The surface this binder covers is the exposed edge of a β-strand, together with the end of a neighbouring helix. The strand is rich in acidic residues, while the helix offers a positive charge and a polar amide. The target is PurS, a subunit of phosphoribosylformylglycinamidine synthase from Cyanophyceae, an enzyme of purine biosynthesis.

Target sequence: MPLFNARVQVSLRPSVLDPAGEATRAAAARLGVEGVKRLRIGKAIELDLEAPDRATAQARLKLLSDRLLANPVIEDWSLDLAEAG

The binder is a nanobody, numbered here sequentially along its chain.

Starting binder sequence: QVQLQESGGGLVAAGGSLRLSCAASGNTFSNLIMGWYRQAPGKERELVASITSDGTTKYADSVKGRFTISRDNAKNTVYLAMASLKPEDTAVYYCAASNRLRLDRNGNIEMLPEYWGQGTQVTVSS

Predicted complex (target, then binder):
């Protein structure tokens, strides 16, 4: 059965406040790193999935991302999917 | 690992047709996503069409209805049939292949090119 590698990126929607991102932006200024105008924090999730084909892997990863990995009210997700050789 | 070679480019009058071919060699996976990109002078390379191993196609809006992508898995070859050509279609056309795609929550699917051919020039005269 083919093995698929996925990297899921989960981020807050642009309209949602990100207090951790703002705190990090302020900390960067205190370190003397100038010019950071915007800083947003998200999650990177890596997983391996056995599935019979790419279409099945896509459907399962969409279900997982929609229902478990991301909060659909405040977060967006995208993923990169590759078949492991 | 995957080597791609384009052919079929050339000079054609507006309203004419061309068929581009791209032969894949090396490690050719049955699940490879194949595509055609183009790059006009001074512009960024853009997707023209892509096709998955199961035959699902995607086209840039600017070429829908005029271009057709197809593949022949027995020959490890992908084709771009271009009809009703316009001067705006003038570009270097590149074959691309990938084992990777990007999917988002809105159902958008995008190939993430890993391998490129050397390109073939298509020039459409007015």
């Amino acid at each position: 059965m083919p093995l698929f590698n996925a990297r899921v990126q989960v981020s807050l929607r642009p309209s949602v406040l990100d207090p951790a991102g703002e705190a990090t932006r302020a900390a960067a200024a205190r370190l003397g790193v100038e010019g950071v105008k915007r800083l947003r924090i998200g999650k990177a999730i890596e997983l391996d999935l056995e599935a019979p084909d790419r279409a099945t892997a896509q459907a399962r990863l969409k279900l997982l991302s929609d229902r478990l990995l991301a909060n659909p009210v405040i977060e967006d997700w995208s993923l990169d999917l590759a078949e492991a050789g | 690992q995957v080597q791609l070679q384009e052919s079929g480019g050339g000079l054609v009058a507006a309203g004419g047709s061309l068929r581009l071919s791209c032969a894949a060699s090396g490690n050719t996976f049955s699940n490879l996503i194949m595509g055609w990109y183009r790059q006009a002078p001074g512009k960024e390379r853009e997707l023209v069409a892509s096709i998955t191993s199961d035959g699902t196609t995607k086209y840039a809006d600017s070429v829908k209805g005029r271009f057709t992508i197809s593949r022949d898995n027995a020959k490890n070859t992908v084709y771009l049939a271009m009809a009703s050509l316009k001067p705006e279609d003038t570009a270097v056309y590149y074959c691309a292949a990938s084992n990777r795609l990007r999917l988002d929550r809105n159902g958008n699917i995008e190939m993430l090119p890993e391998y490129w051919g050397q390109g073939t020039q298509v020039t459409v005269s007015s």

On the target, the strand runs from Asp76 to Glu83, and the helix contributes Arg54, Ala55 and Gln58. The binder's long CDR3 does most of the work. Its backbone pairs with the target's Trp77, Leu79 and Leu81, as an extra strand would. Around that pairing, the binder's Arg100 and Arg102 form salt bridges with the target's Asp80, and its Leu103 lies against the target's Gln58, Trp77 and Leu79. CDR1 adds contacts to the target's Arg54.

Nothing here was measured: the structures and the outcomes are all computed predictions. Each variant is compared with the parent, the best design so far.

## Variant 1: N31P and R102D

Problem: Two replacements enter the starting design together. In CDR1, Asn31 becomes proline; in CDR3, Arg102 becomes aspartate, reversing its charge. How does the pair fare?

Solution: The variant ranks far lower, and the parent stays. Before the change, the backbone of Asn31 hydrogen-bonds to the target's Arg54, and Arg102 forms a salt bridge with the target's Asp80. Afterwards the model settles on no reliable arrangement, so new contacts cannot be read. An aspartate facing the target's Asp80 would probably repel it, but the two replacements are not separated.

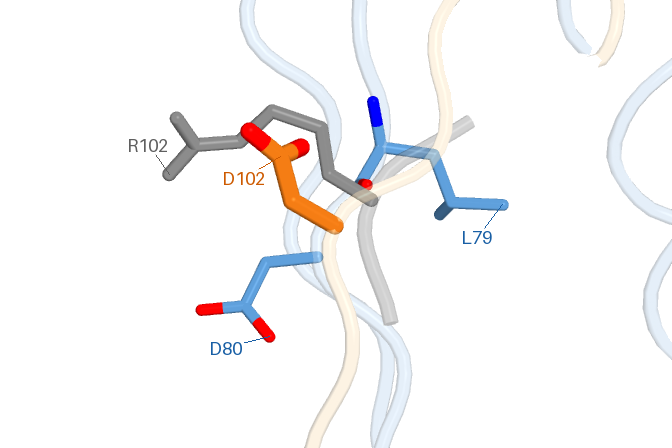
R102D near the target's Leu79 and Asp80, with the old side chain gray, the new one orange and the target's residues blue. Only one of the repeated predictions is pictured each time, with dashes for its possible hydrogen bonds; the description keeps to bonds found in a majority of the models.

## Variant 2: R105S

Problem: Arg105 sits towards the end of the CDR3 stretch that pairs with the target. What happens when this long, charged side chain becomes a small, polar serine?

Solution: Computed binding goes up, and R105S joins the parent. The arginine has a salt bridge with the target's Asp76 and a side-chain hydrogen bond to the backbone of Glu75, but it also sits close to the target's Arg13, a like charge. Serine gives these up. It keeps the backbone pairing with the target's Trp77 and adds a side-chain hydrogen bond to that residue's backbone. Relief from the like charge may be part of the gain.

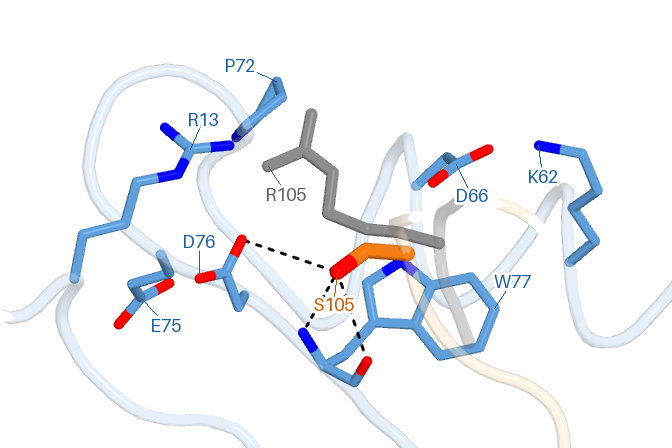
R105S among the target's Arg13, Lys62, Asp66, Pro72, Glu75, Asp76 and Trp77.

## Variant 3: N31R and T56L

Problem: Asn31 in CDR1 becomes arginine, and Thr56 in CDR2 becomes leucine. Does this pair help or hurt?

Solution: The variant ranks higher and becomes the parent. The direct contacts say little about why. Residue 31 keeps its backbone hydrogen bond to the target's Arg54, and residue 56 has no lasting contact before or after. Elsewhere, the binder's Asp54 gains a side-chain hydrogen bond to the backbone of the target's Ala55. The credit cannot be divided between the two replacements.

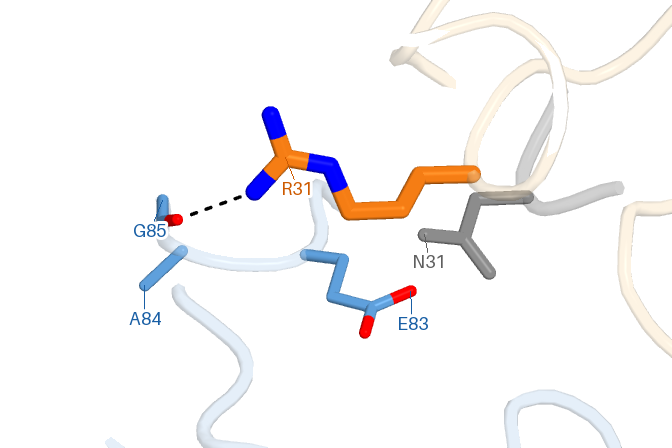
N31R near the target's Glu83, Ala84 and Gly85.

## Variant 4: L101R

Problem: Leu101 lies in the middle of CDR3. How does the design respond when this nonpolar residue becomes a positively charged arginine?

Solution: It is computed to be unfavorable, so leucine stays. Leu101 rests against the target's Gln58, whereas arginine hydrogen-bonds to it; the backbone pairing with the target's Leu81 survives. The binder's Asp54 loses its hydrogen bond to the backbone of Ala55. A likely reason is that a positive charge sits poorly near the target's Arg54.

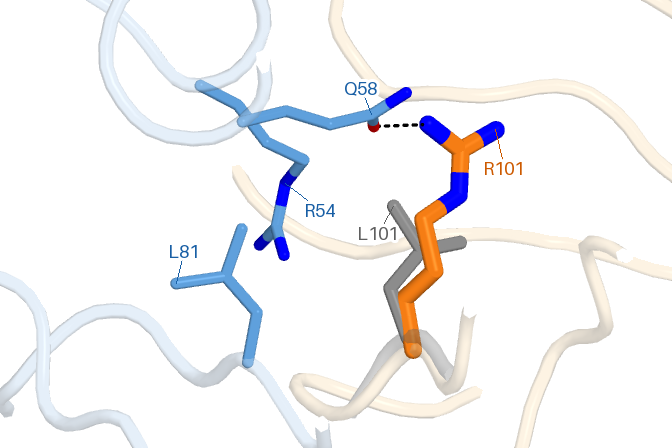
L101R with the target's Arg54, Gln58 and Leu81.

## Variant 5: L103W

Problem: Leu103 is another nonpolar CDR3 residue. Can a much larger, aromatic tryptophan take its place?

Solution: The variant ranks far lower and is set aside. Tryptophan keeps the leucine's contacts with the target's Gln58, Trp77 and Leu79, along with the backbone pairing to Leu79, and it reaches Leu61 and Lys62 as well. Yet the backbone hydrogen bond from Arg31 to the target's Arg54 disappears, as does Leu101's contact with Gln58. The added bulk probably disturbs its surroundings more than its extra contacts repay.

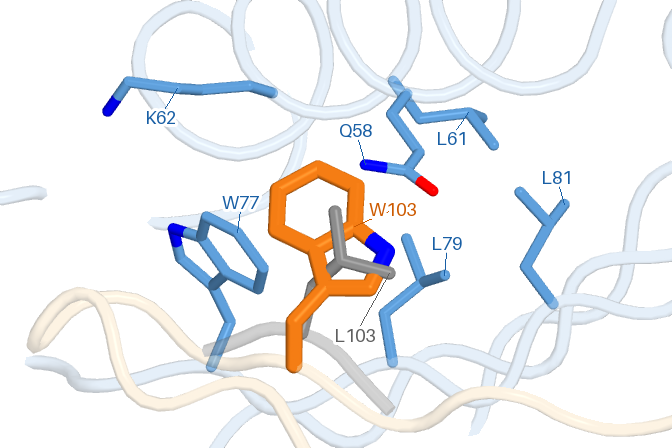
L103W with the target's Gln58, Leu61, Lys62, Trp77, Leu79 and Leu81.

## Variant 6: T52D and L103H

Problem: Thr52 in CDR2 becomes aspartate while Leu103 in CDR3 becomes histidine. What does the pair do?

Solution: Computed binding goes down by a large margin, and the parent is unchanged. Thr52 touches the target's Arg54, but Asp52 has no lasting contact. Histidine holds on to the target's Leu79 and gains Lys62, but loses the leucine's contacts with Gln58 and Trp77. Losing nonpolar contact is a plausible cause, though this test cannot say which replacement does the harm.

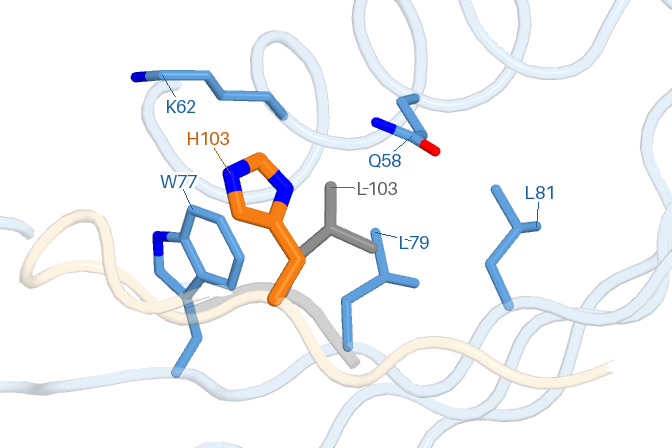
L103H with the target's Gln58, Lys62, Trp77, Leu79 and Leu81.

## Variant 7: R31E

Problem: The parent now carries Arg31 in CDR1. What if its charge is reversed, with glutamate in its place?

Solution: The variant ranks lower, and arginine stays. The listed contact does not change: either residue's backbone hydrogen-bonds to the target's Arg54. The difference must therefore lie beyond that contact. One reasonable inference is charge, since a negative side chain suits the acidic end of the target's strand, near Glu83, less well than a positive one.

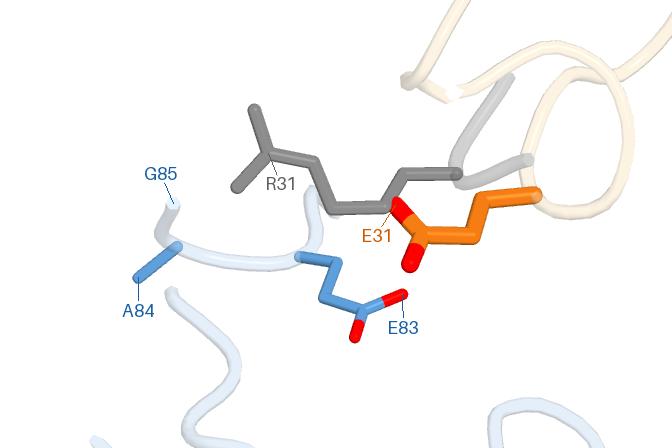
R31E near the target's Glu83, Ala84 and Gly85.

## Variant 8: S105M

Problem: Ser105 in CDR3 is small and polar. Would a longer, nonpolar methionine do better there?

Solution: It is computed to be unfavorable, and serine stays. Methionine rests against the target's Asp76 as well as Trp77, and its backbone gains a hydrogen bond to Lys62. The pairing with Trp77's backbone remains, but serine's side-chain hydrogen bond there is gone. That loss of polarity may outweigh the added contact.

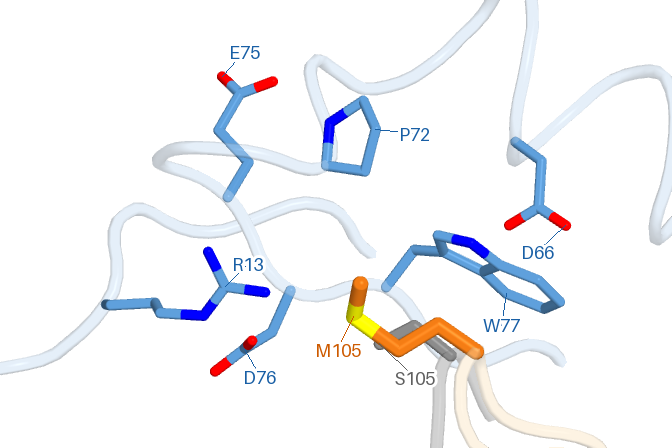
S105M among the target's Arg13, Asp66, Pro72, Glu75, Asp76 and Trp77.

## Variant 9: N99R

Problem: Asn99 stands near the start of the CDR3 contact region. Can a longer, charged arginine replace it?

Solution: Computed binding goes down, so asparagine is retained. Its side chain hydrogen-bonds to the target's Arg54 and to the backbone of Glu83. Arginine only grazes Arg54, Leu81, Ala82 and Glu83, and the binder's Asp54 again loses its hydrogen bond to the backbone of Ala55. Like charges, the new arginine against the target's Arg54, offer a likely explanation.

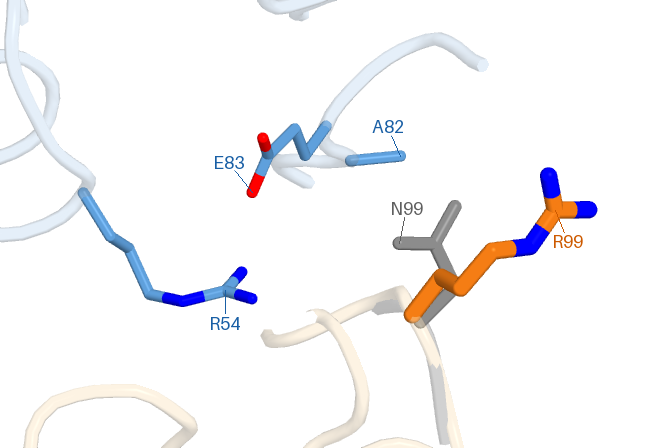
N99R with the target's Arg54, Ala82 and Glu83.

## Variant 10: L56V

Problem: Leu56 in CDR2 becomes valine, a slightly smaller nonpolar residue. Does the trim matter?

Solution: The variant ranks about level with the parent, which is kept. Neither side chain holds a lasting contact with the target, so there is little for the change to disturb.

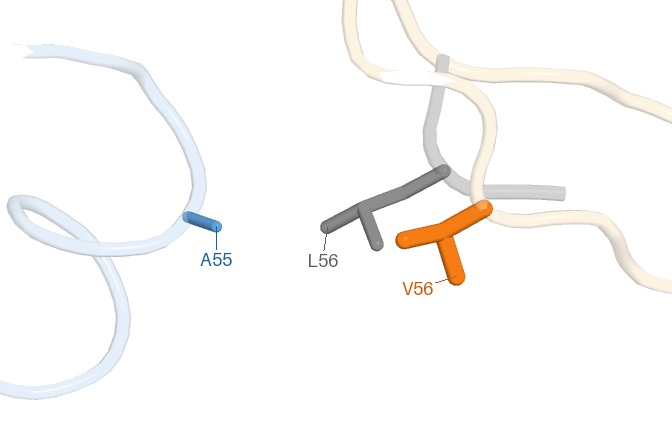
L56V near the target's Ala55.

## Variant 11: L101N

Problem: Leu101 in CDR3 is replaced again, this time by asparagine, which is polar but uncharged. What follows?

Solution: The variant ranks higher and becomes the parent. Where leucine merely rests against the target's Gln58, asparagine's side chain hydrogen-bonds to both Gln58 and Arg54, and the backbone pairing with Leu81 holds. Arg31 loses its backbone hydrogen bond to Arg54, while Asn99 gains backbone pairing with the target's Glu83. Polarity without a positive charge seems to suit this spot.

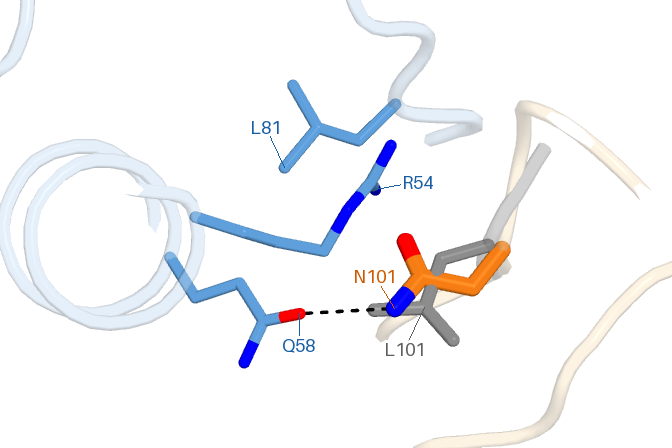
L101N with the target's Arg54, Gln58 and Leu81.

## Variant 12: D104Y

Problem: Asp104 follows Leu103 in CDR3. What does exchanging its small, negative side chain for a large, aromatic tyrosine do?

Solution: The replacement is computed to be favorable, and it joins the parent. Both residues lie against the target's Ser78, and two contacts elsewhere are lost: Asn99's backbone pairing with Glu83 and Leu112's contact with Asp80. The contact list therefore does not explain the gain. Removing a negative charge beside the target's acidic strand is one possibility.

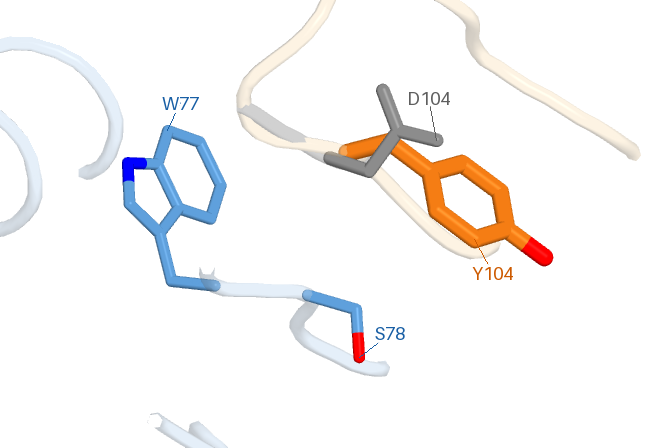
D104Y with the target's Trp77 and Ser78.

## Variant 13: L56G

Problem: Leu56 in CDR2 now becomes glycine, which removes the side chain altogether. Is it missed?

Solution: Computed binding stays about the same, and the parent is kept. In this parent the leucine does rest against the target's Ala55, and glycine gives that up. The contact is apparently worth little.

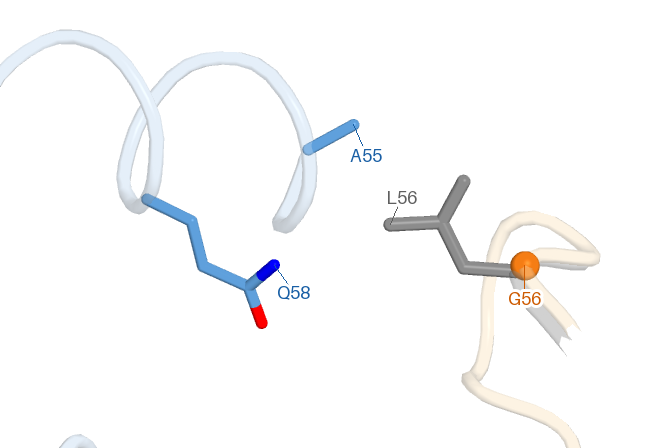
L56G near the target's Ala55 and Gln58.

## Variant 14: I33D

Problem: Ile33 is a nonpolar CDR1 residue. Could an aspartate do better here, with the target's positively charged Arg54 nearby?

Solution: The variant ranks far lower, and isoleucine stays. Aspartate does form a salt bridge with Arg54, where isoleucine only rests against it, and the binder's Ser53 adds a hydrogen bond to the same residue. In exchange, Arg31 loses contact with the target's Glu83, and Thr52 with Arg54. Placing a charge where a nonpolar side chain sat probably costs more than the salt bridge returns.

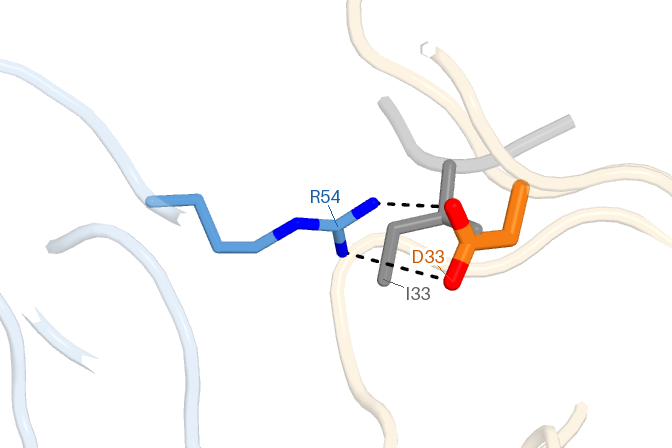
I33D with the target's Arg54.

## Variant 15: D54I

Problem: Asp54 sits in CDR2. What if this charged residue becomes a nonpolar isoleucine?

Solution: Computed binding drops by a large margin, and aspartate stays. Its side chain hydrogen-bonds to the backbone of the target's Arg54 and Ala55, despite a like charge nearby on Asp53. Isoleucine keeps no lasting contact, and Ile33 and Thr52 also lose theirs with Arg54. Arg31 gains a salt bridge with Glu83, which does not make up the difference. Isoleucine's side chain cannot form hydrogen bonds, the likely root of the loss.

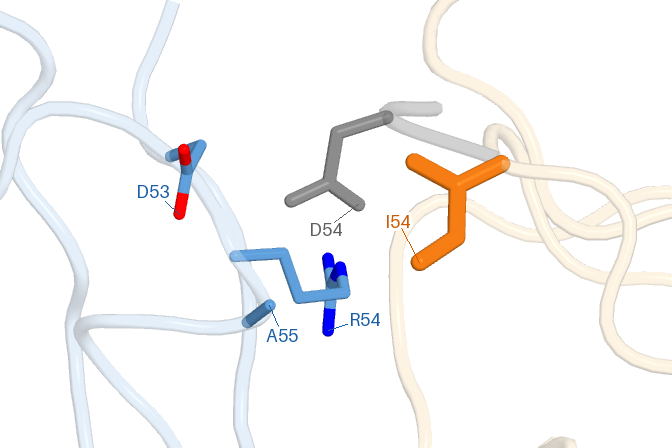
D54I with the target's Asp53, Arg54 and Ala55.

## Variant 16: L103H

Problem: Histidine returns at position 103 in CDR3, now as the only replacement. How does it compare with leucine?

Solution: It ranks far lower, and leucine stays. Histidine keeps the target's Gln58 and Leu79 and the backbone pairing, but loses Trp77. Elsewhere, Arg100 loses its salt bridge with Asp80, and Asp54 its contacts with Asp53 and Arg54. A more polar ring seems a poor substitute for leucine here. Histidine alone is thus enough for a large predicted loss, while the effect of T52D remains unknown.

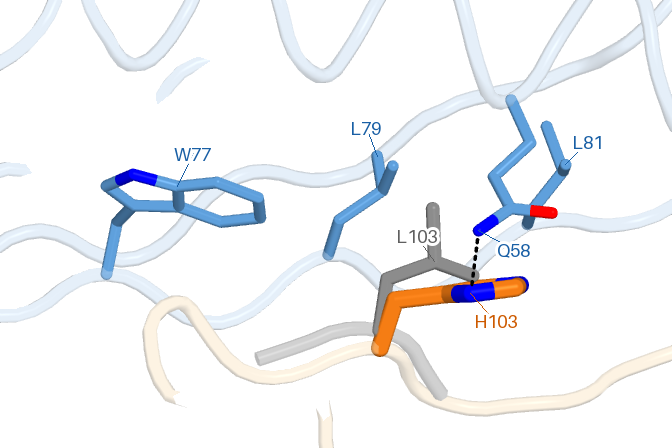
L103H with the target's Gln58, Trp77, Leu79 and Leu81.

## The best design

The overall best is the parent that emerged with D104Y. It carries N31R, T56L, L101N, D104Y and R105S, and it ranks far higher than the starting design.

Final binder sequence: QVQLQESGGGLVAAGGSLRLSCAASGNTFSRLIMGWYRQAPGKERELVASITSDGLTKYADSVKGRFTISRDNAKNTVYLAMASLKPEDTAVYYCAASNRNRLYSNGNIEMLPEYWGQGTQVTVSS

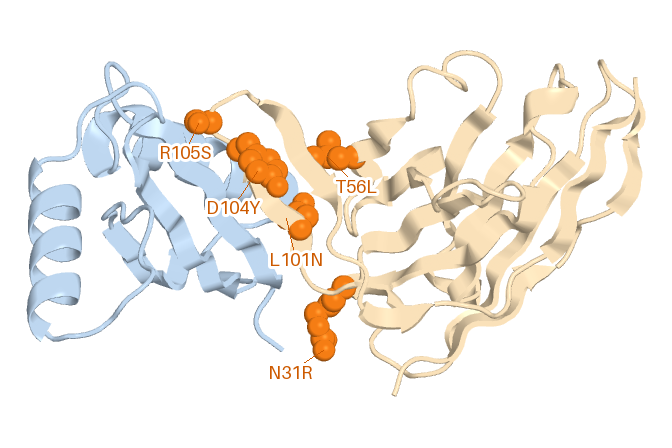
The whole final complex, with the target pale blue, the binder pale orange, and the side chains that differ from the start shown as orange spheres.

## What this target wants from a binder

The predictions favor a CDR3 that pairs with the target's edge strand through its backbone and chooses its side chains position by position. Position 103 needs leucine's nonpolar, medium-sized side chain; both the larger tryptophan and the more polar histidine cost a great deal. Position 101 favors neutral, polar asparagine over leucine, and leucine over arginine. Position 99 also favors asparagine over arginine, so added positive charge near the target's Arg54 is best avoided. Serine suits position 105 better than either arginine or methionine, and tyrosine is preferred to aspartate at 104.

Outside CDR3, Asp54 matters for its hydrogen bonds to the target's backbone, and Ile33 for its nonpolar character, although only one alternative was tried at each. Position 31 favors arginine over glutamate; its advantage over asparagine is less certain, because that replacement arrived together with T56L. Position 56 tolerates leucine, valine or glycine almost equally. Arg100 and Arg102 answer the target's Asp80 with opposite charge. Keeping them is sensible, but Arg100 was never varied, and Arg102 only alongside another replacement.

The broader lesson is that a new contact, even a salt bridge, does not guarantee a better prediction. What it displaces counts too.